# Side-chain changes in a minibinder against a bacterial carrier domain

The starting design is a 90-residue minibinder that rests mainly its first and fourth helices against a bacterial carrier domain-containing protein. Structures and outcomes alike are computed predictions, not laboratory measurements.

Target: MTTEQLETEILSAFREVLRKPDLTADDDFFSVGGDSLLAVEVSYTISESLGQEVDPLIVYVNPTATSCASAVAEATTGDQDGRDPHAR

Starting design: SSVNYSPATLRYIRPLLLRLVRVYYETADREEIKELIREILRAYGVPESAFEKIVKEAKDPKEMIDLLMPVLVEHKKKEEAEEAARAAAQ

Here is the predicted structure of the unmutated complex.
């Protein structure tokens, strides 16, 4: 997926979880009504929408859809498939 | 240049945080949330002293969660800075 496609999917997840269909990609998740618990929830929604595992802290570090998309793109380009023995 | 967890590591961390959210909304049980916070901190490699501080300072389960999140973020940023410093030391 391109960074633009990632941004579109992440913005859709922000809009859904916050119930704010008019958010833009530059809106800060916490400034527009998000909180710690919603940020964890939206990271899970993002992971399901993209079909890949996303860091639960991604919205805390990258509170806009634009910055989240950049972070996902960087993780994707550097990823390796692997099984951690502690992963269940 | 960021520190990124492997997909296998994320499969371990994500269920703990989602369970924390679920337990909070379902029961807000102090002891169960405390144990989950301990496991989450250990999974991120955060020192036990941070766990002790959160438990000592928090008045209720919601405050424990509010104190947890910036601790995890600061620890991740610290690890990223250390990795960048090692790479730049050449």
């Amino acid at each position: 997926m391109t960074t633009e496609q990632l941004e579109t999917e992440i913005l859709s997840a922000f809009r859904e979880v916050l119930r704010k269909p008019d958010l833009t990609a530059d809106d800060d998740f916490f400034s527009v009504g998000g909180d710690s618990l919603l940020a964890v929830e939206v990271s899970y929604t993002i992971s399901e929408s993209l079909g890949q595992e996303v860091d639960p802290l991604i919205v805390y570090v990258n509170p806009t859809a634009t910055s989240c998309a950049s972070a996902v793109a960087e993780a994707t380009t550097g990823d390796q498939d692997g099984r951690d023995p502690h992963a269940r | 240049s960021s520190v990124n967890y492997s997909p296998a590591t994320l499969r371990y961390i994500r269920p703990l945080l989602l369970r924390l959210v679920r337990v909070y909304y379902e029961t807000a049980d102090r002891e169960e949330i405390k144990e989950l916070i301990r496991e989450i901190l250990r999974a991120y490699g955060v020192p036990e002293s941070a766990f002790e501080k959160i438990v000592k300072e928090a008045k209720d389960p919601k405050e424990m969660i509010d104190l947890l999140m910036p601790v995890l973020v600061e620890h991740k940023k610290k690890e990223e800075a250390e990795e960048a410093a090692r790479a730049a030391a050449q």

The binder's first helix runs from target Glu53 and Pro56, past target Tyr44, to Val40 and Leu37. Its fourth helix covers target Leu37, Leu57 and Tyr60, and binder Lys76 forms a salt bridge with target Asp55.

## Step 1: arginine 14 to methionine, lysine 59 to glycine

Binder Arg14, in the first helix, touches target Tyr44 and Pro56 and pairs with Glu53, while the binder's loop residue Lys59 has no steady contact. The result is a predicted gain, and this variant becomes the current lead. Met14 gives up the salt bridge and lies against target Ser43, Tyr44 and Pro56. A flexible nonpolar chain probably suits these ring surfaces, though the glycine may also contribute.

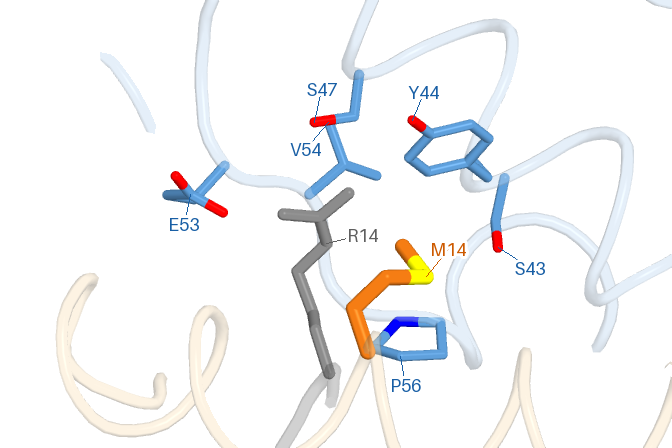
Arginine 14 (gray) to methionine (orange), with target residues in blue, including Ser43, Tyr44, Glu53 and Pro56. Only one of the repeated predictions is pictured each time, with dashes for its possible hydrogen bonds; only those that persist from model to model count as bonds in the text.

## Step 2: tyrosine 5 to arginine, leucine 18 to phenylalanine

Binder Tyr5 grazes target Asp55 from a loop, and first-helix Leu18 rests on target Tyr44. The modelled interaction gets much weaker, so neither change is kept. Arg5 finds no stable partner, Phe18 meets target Leu37 and Val40, and the binder shifts, losing contacts at its Leu10. The bulky ring may force this movement, but its effect is not isolated.

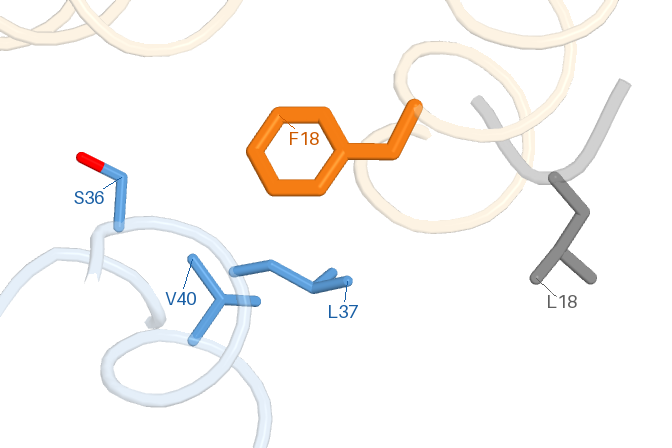
Leucine 18 to phenylalanine near target Leu37 and Val40, with the old binder overlaid on the new pose.

## Step 3: tyrosine 24 to valine

Binder Tyr24, in the first helix, covers target Leu37. A predicted loss follows, and tyrosine stays. Val24 hardly reaches that leucine, suggesting it is too short to bury it.

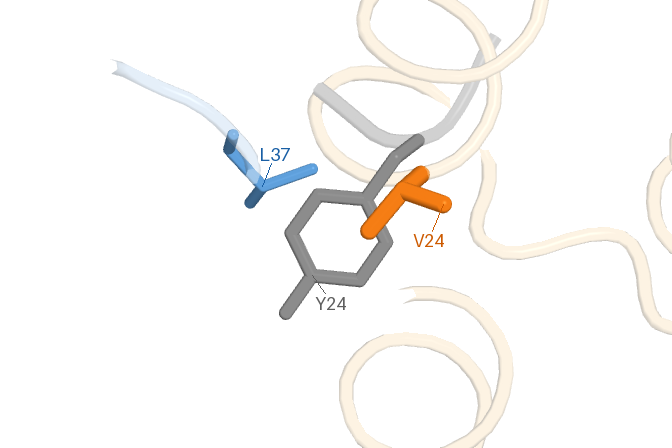
Tyrosine 24 to valine beside target Leu37.

## Step 4: methionine 14 to tyrosine

Binder Met14 sits among target Ser43, Tyr44 and Pro56. The predicted loss is large, and the current lead stands. The variant cannot be placed reliably, so its contacts are unknown; a rigid ring may not fit where methionine bends.

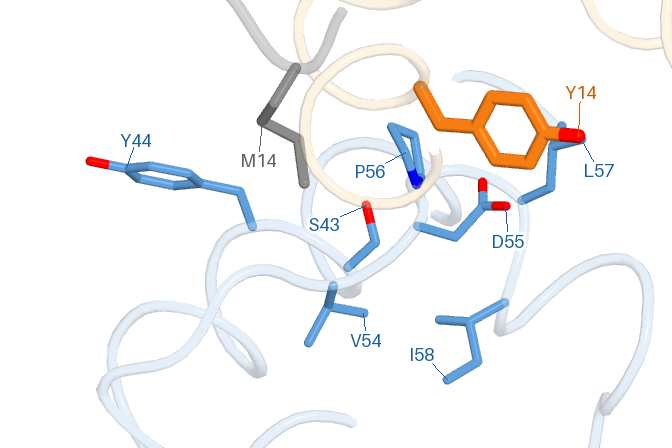
Methionine 14 to tyrosine, overlaid on the earlier pose near target Ser43, Tyr44 and Pro56.

## Step 5: aspartate 66 to asparagine

Binder Asp66, in the fourth helix, brushes target Ser36. The prediction is essentially unchanged, and aspartate remains. Asn66 makes the same marginal contact, so the charge seems to matter little in this design.

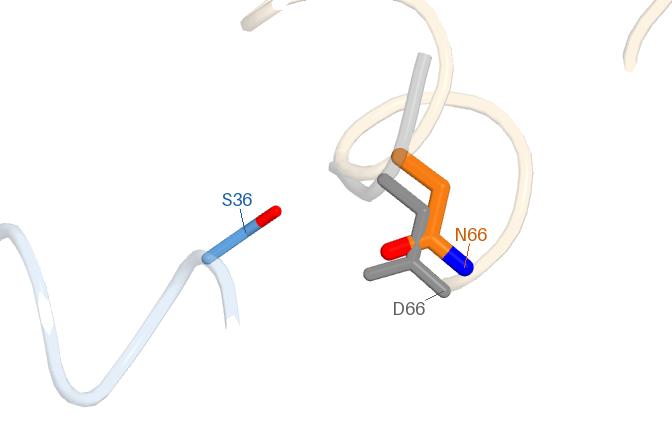
Aspartate 66 to asparagine beside target Ser36.

## Step 6: arginine 11 to threonine

Binder Arg11, in the first helix, forms a salt bridge with target Glu53. The modelled interaction weakens, and the change is dropped. Thr11 touches target Glu53 and Pro56 and makes a backbone hydrogen bond to target Tyr44, while binder Ile13 and Val21 lose contacts. The small side chain apparently cannot make up for the lost reach and charge pairing.

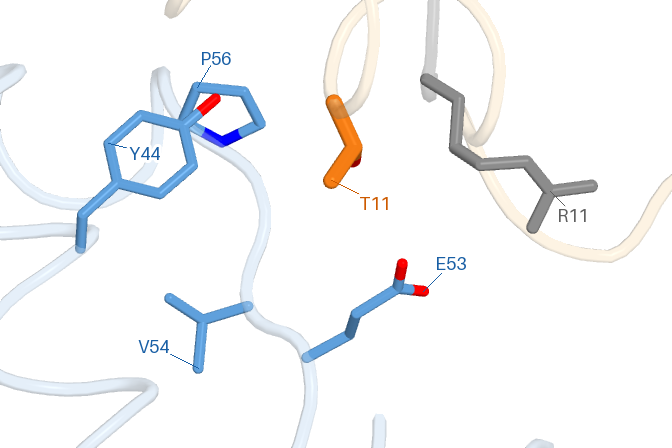
Arginine 11 to threonine near target Tyr44, Glu53 and Pro56, with the old binder overlaid on the new pose.

## Step 7: valine 21 to methionine, valine 73 to lysine

The binder's first-helix Val21 contacts target Leu37, Val40 and Glu41, and its fourth-helix Val73 contacts target Tyr60 and Val61. The pair brings a predicted loss and is discarded. Met21 keeps the same partners, whereas Lys73 loses target Val61. A charge on this nonpolar patch may be costly, as may the extra bulk at position 21.

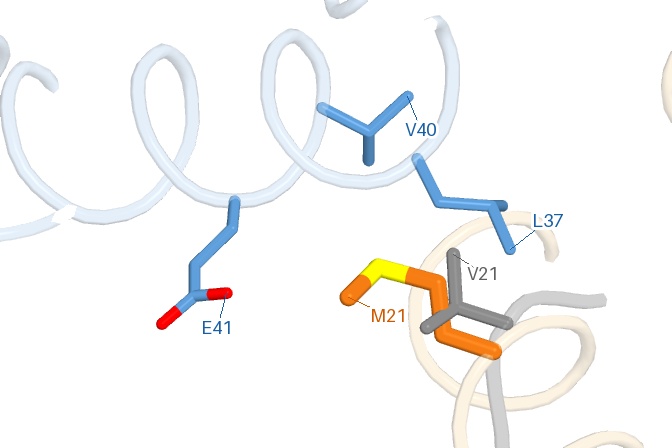
Valine 21 to methionine among target Leu37, Val40 and Glu41.

## Step 8: leucine 10 to valine, isoleucine 65 to leucine

In the binder, first-helix Leu10 lies along target Glu53, Val54 and Asp55, and fourth-helix Ile65 touches target Leu37. Together the changes weaken the modelled interaction, and neither is retained. Leu65 keeps its partner, but Val10 now meets target Glu53 and Pro56, and binder Ile13 leaves that proline. Valine may cover this target loop less well, though either change could be responsible.

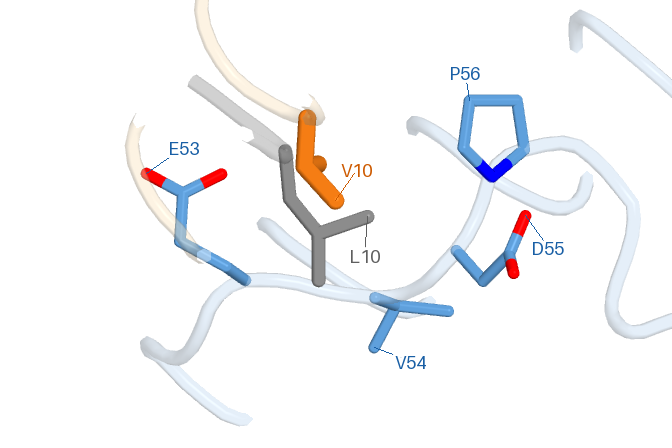
Leucine 10 to valine along target Glu53 to Pro56.

## Step 9: arginine 11 to tyrosine

Binder Arg11 pairs with target Glu53 in the current lead. Predicted binding stays about level, so arginine is kept. In a shifted pose, Tyr11 contacts target Tyr44, Glu53 and Pro56 and hydrogen-bonds to Ser47. Its broad ring may offset the missing salt bridge in a way threonine cannot.

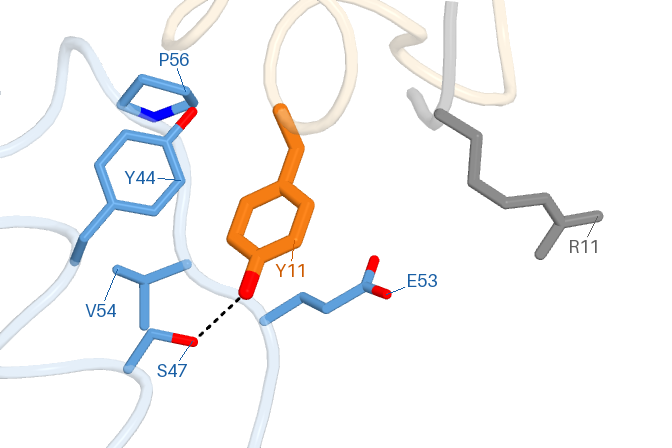
Arginine 11 to tyrosine near target Tyr44, Ser47 and Glu53, with the old binder overlaid on the new pose.

## Step 10: methionine 14 to glutamine

Binder Met14 spans target Ser43, Tyr44 and Pro56. The outcome is a predicted loss, leaving methionine in place. Gln14 holds only target Tyr44. Since the side chains are similar in length, the site probably prefers the less polar one.

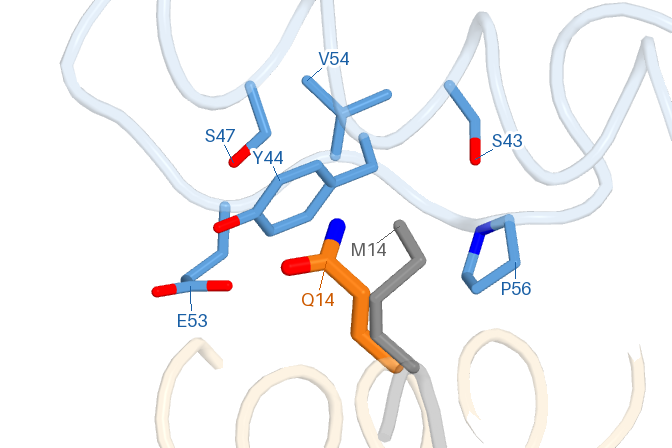
Methionine 14 to glutamine near target Ser43, Tyr44 and Pro56.

## Step 11: arginine 19 to lysine, tyrosine 25 to arginine

On the binder's first helix, Arg19 has no lasting target contact and Tyr25 leans on target Leu37. The modelled interaction is about the same, and neither change is adopted. Lys19 stays unengaged, while Arg25 trades the leucine contact for a salt bridge with target Glu41, plausibly an even exchange.

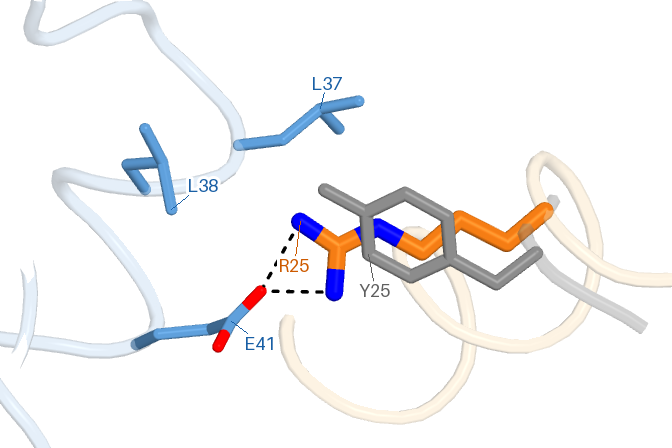
Tyrosine 25 to arginine near target Leu37 and Glu41.

## Step 12: leucine 72 to alanine

Binder Leu72, in the fourth helix, presses on target Leu57. The modelled interaction gets stronger, making this the current lead. Ala72 still touches that leucine, now joined by binder Val73. Binder Lys62 gains a salt bridge to target Asp35, and binder Asp66 a hydrogen bond to target Ser36. Less bulk probably lets the helix settle closer, although some first-helix contacts lapse.

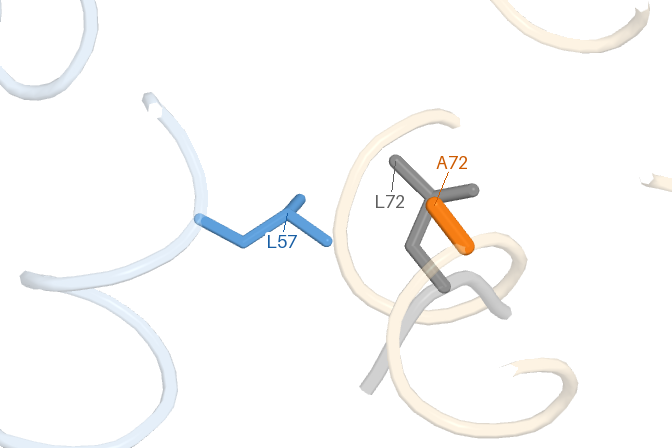
Leucine 72 to alanine beside target Leu57.

## Step 13: leucine 17 to isoleucine, valine 73 to threonine

Binder Leu17, in the first helix, touches target Val40 and Pro56, and binder Val73 touches target Leu57, Tyr60 and Val61. A predicted loss rules the pair out. Ile17 keeps its partners, but Thr73 only skims its patch, and binder Ala72 loses target Leu57. Polarity at position 73 is the likelier cause, echoing the lysine variant, though neither step isolates it.

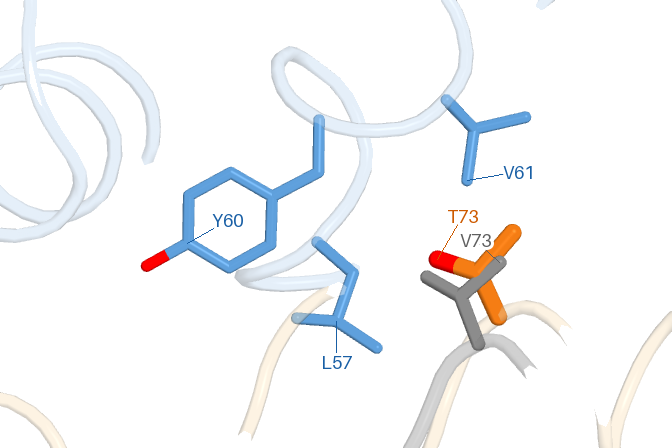
Valine 73 to threonine near target Leu57, Tyr60 and Val61.

## Step 14: tyrosine 24 to isoleucine

Binder Tyr24 still rests on target Leu37. Predicted binding weakens, and tyrosine is retained. Ile24 preserves the contact, so the contacts alone do not explain the loss. Taken with the valine result, it suggests that a broad ring serves better than a beta-branched side chain.

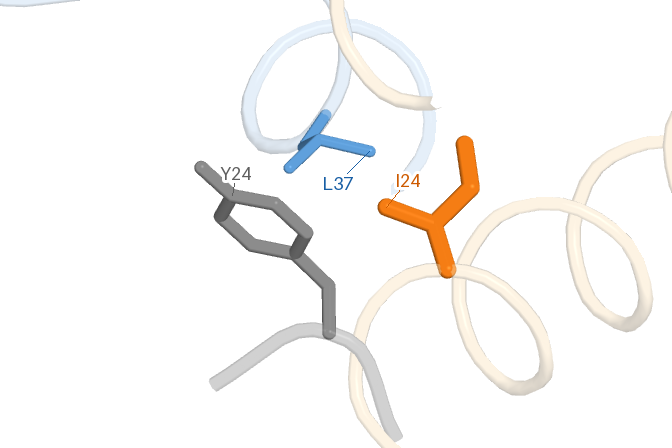
Tyrosine 24 to isoleucine beside target Leu37.

## Step 15: methionine 69 to phenylalanine

Binder Met69, in the fourth helix, lies against target Leu57 and Tyr60. The change yields a predicted loss and is set aside. Phe69 additionally reaches target Ser36, Val40 and Pro56, but the pose moves and binder Asp66 approaches target Asp35. Displacement and repulsion between like charges may outweigh the added packing.

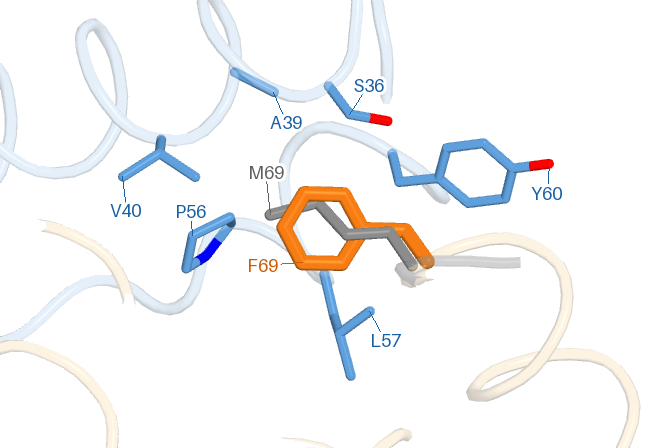
Methionine 69 to phenylalanine near target Val40, Leu57 and Tyr60, with the old binder overlaid on the new pose.

## Step 16: proline 70 to isoleucine

Binder Pro70, within the fourth helix, touches target Tyr60. A predicted gain makes this variant the current lead. Ile70 has no steady target contact and binder Val73 loses target Val61, so contacts do not account for the gain. Removing proline, which lacks a backbone hydrogen-bond donor, may steady the helix.

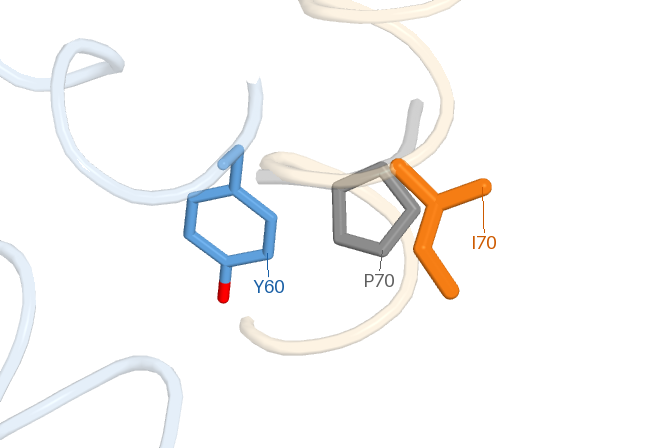
Proline 70 to isoleucine near target Tyr60.

## The resulting design and the target's preferences

The best design carries Met14, Gly59, Ile70 and Ala72. Its interface is confidently modelled, with a large predicted gain over the start.

Final design: SSVNYSPATLRYIMPLLLRLVRVYYETADREEIKELIREILRAYGVPESAFEKIVKEAGDPKEMIDLLMIVAVEHKKKEEAEEAARAAAQ

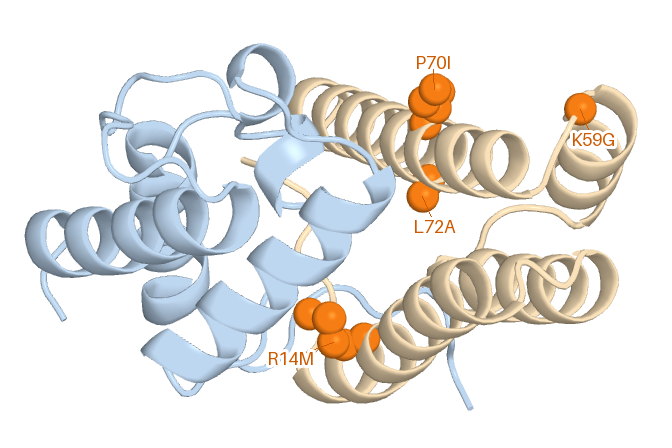
The final complex, with the target pale blue, the binder pale orange and the changed side chains as orange spheres.

The predictions favor a largely nonpolar binder face with polar pairs at its edges. On the first helix, they favor flexible, nonpolar Met14 against target Tyr44 and Pro56, aromatic Tyr24 over target Leu37, and a large residue, arginine or tyrosine, at position 11. Binder Leu10, Leu17, Leu18 and Val21 complete that surface.

On the fourth helix, they favor pliable Met69, small Ala72 and nonpolar Val73 around target Leu57 and Tyr60, with isoleucine over proline at position 70. Binder Lys62, Asp66 and Lys76 pair with target Asp35, Ser36 and Asp55, respectively.

The predictions disfavor tyrosine or glutamine at binder position 14, threonine at 11, beta-branched residues at 24 and phenylalanine at 69. Paired changes also argue, less firmly, against a shorter residue at 10, a ring at 18 and polarity at 73.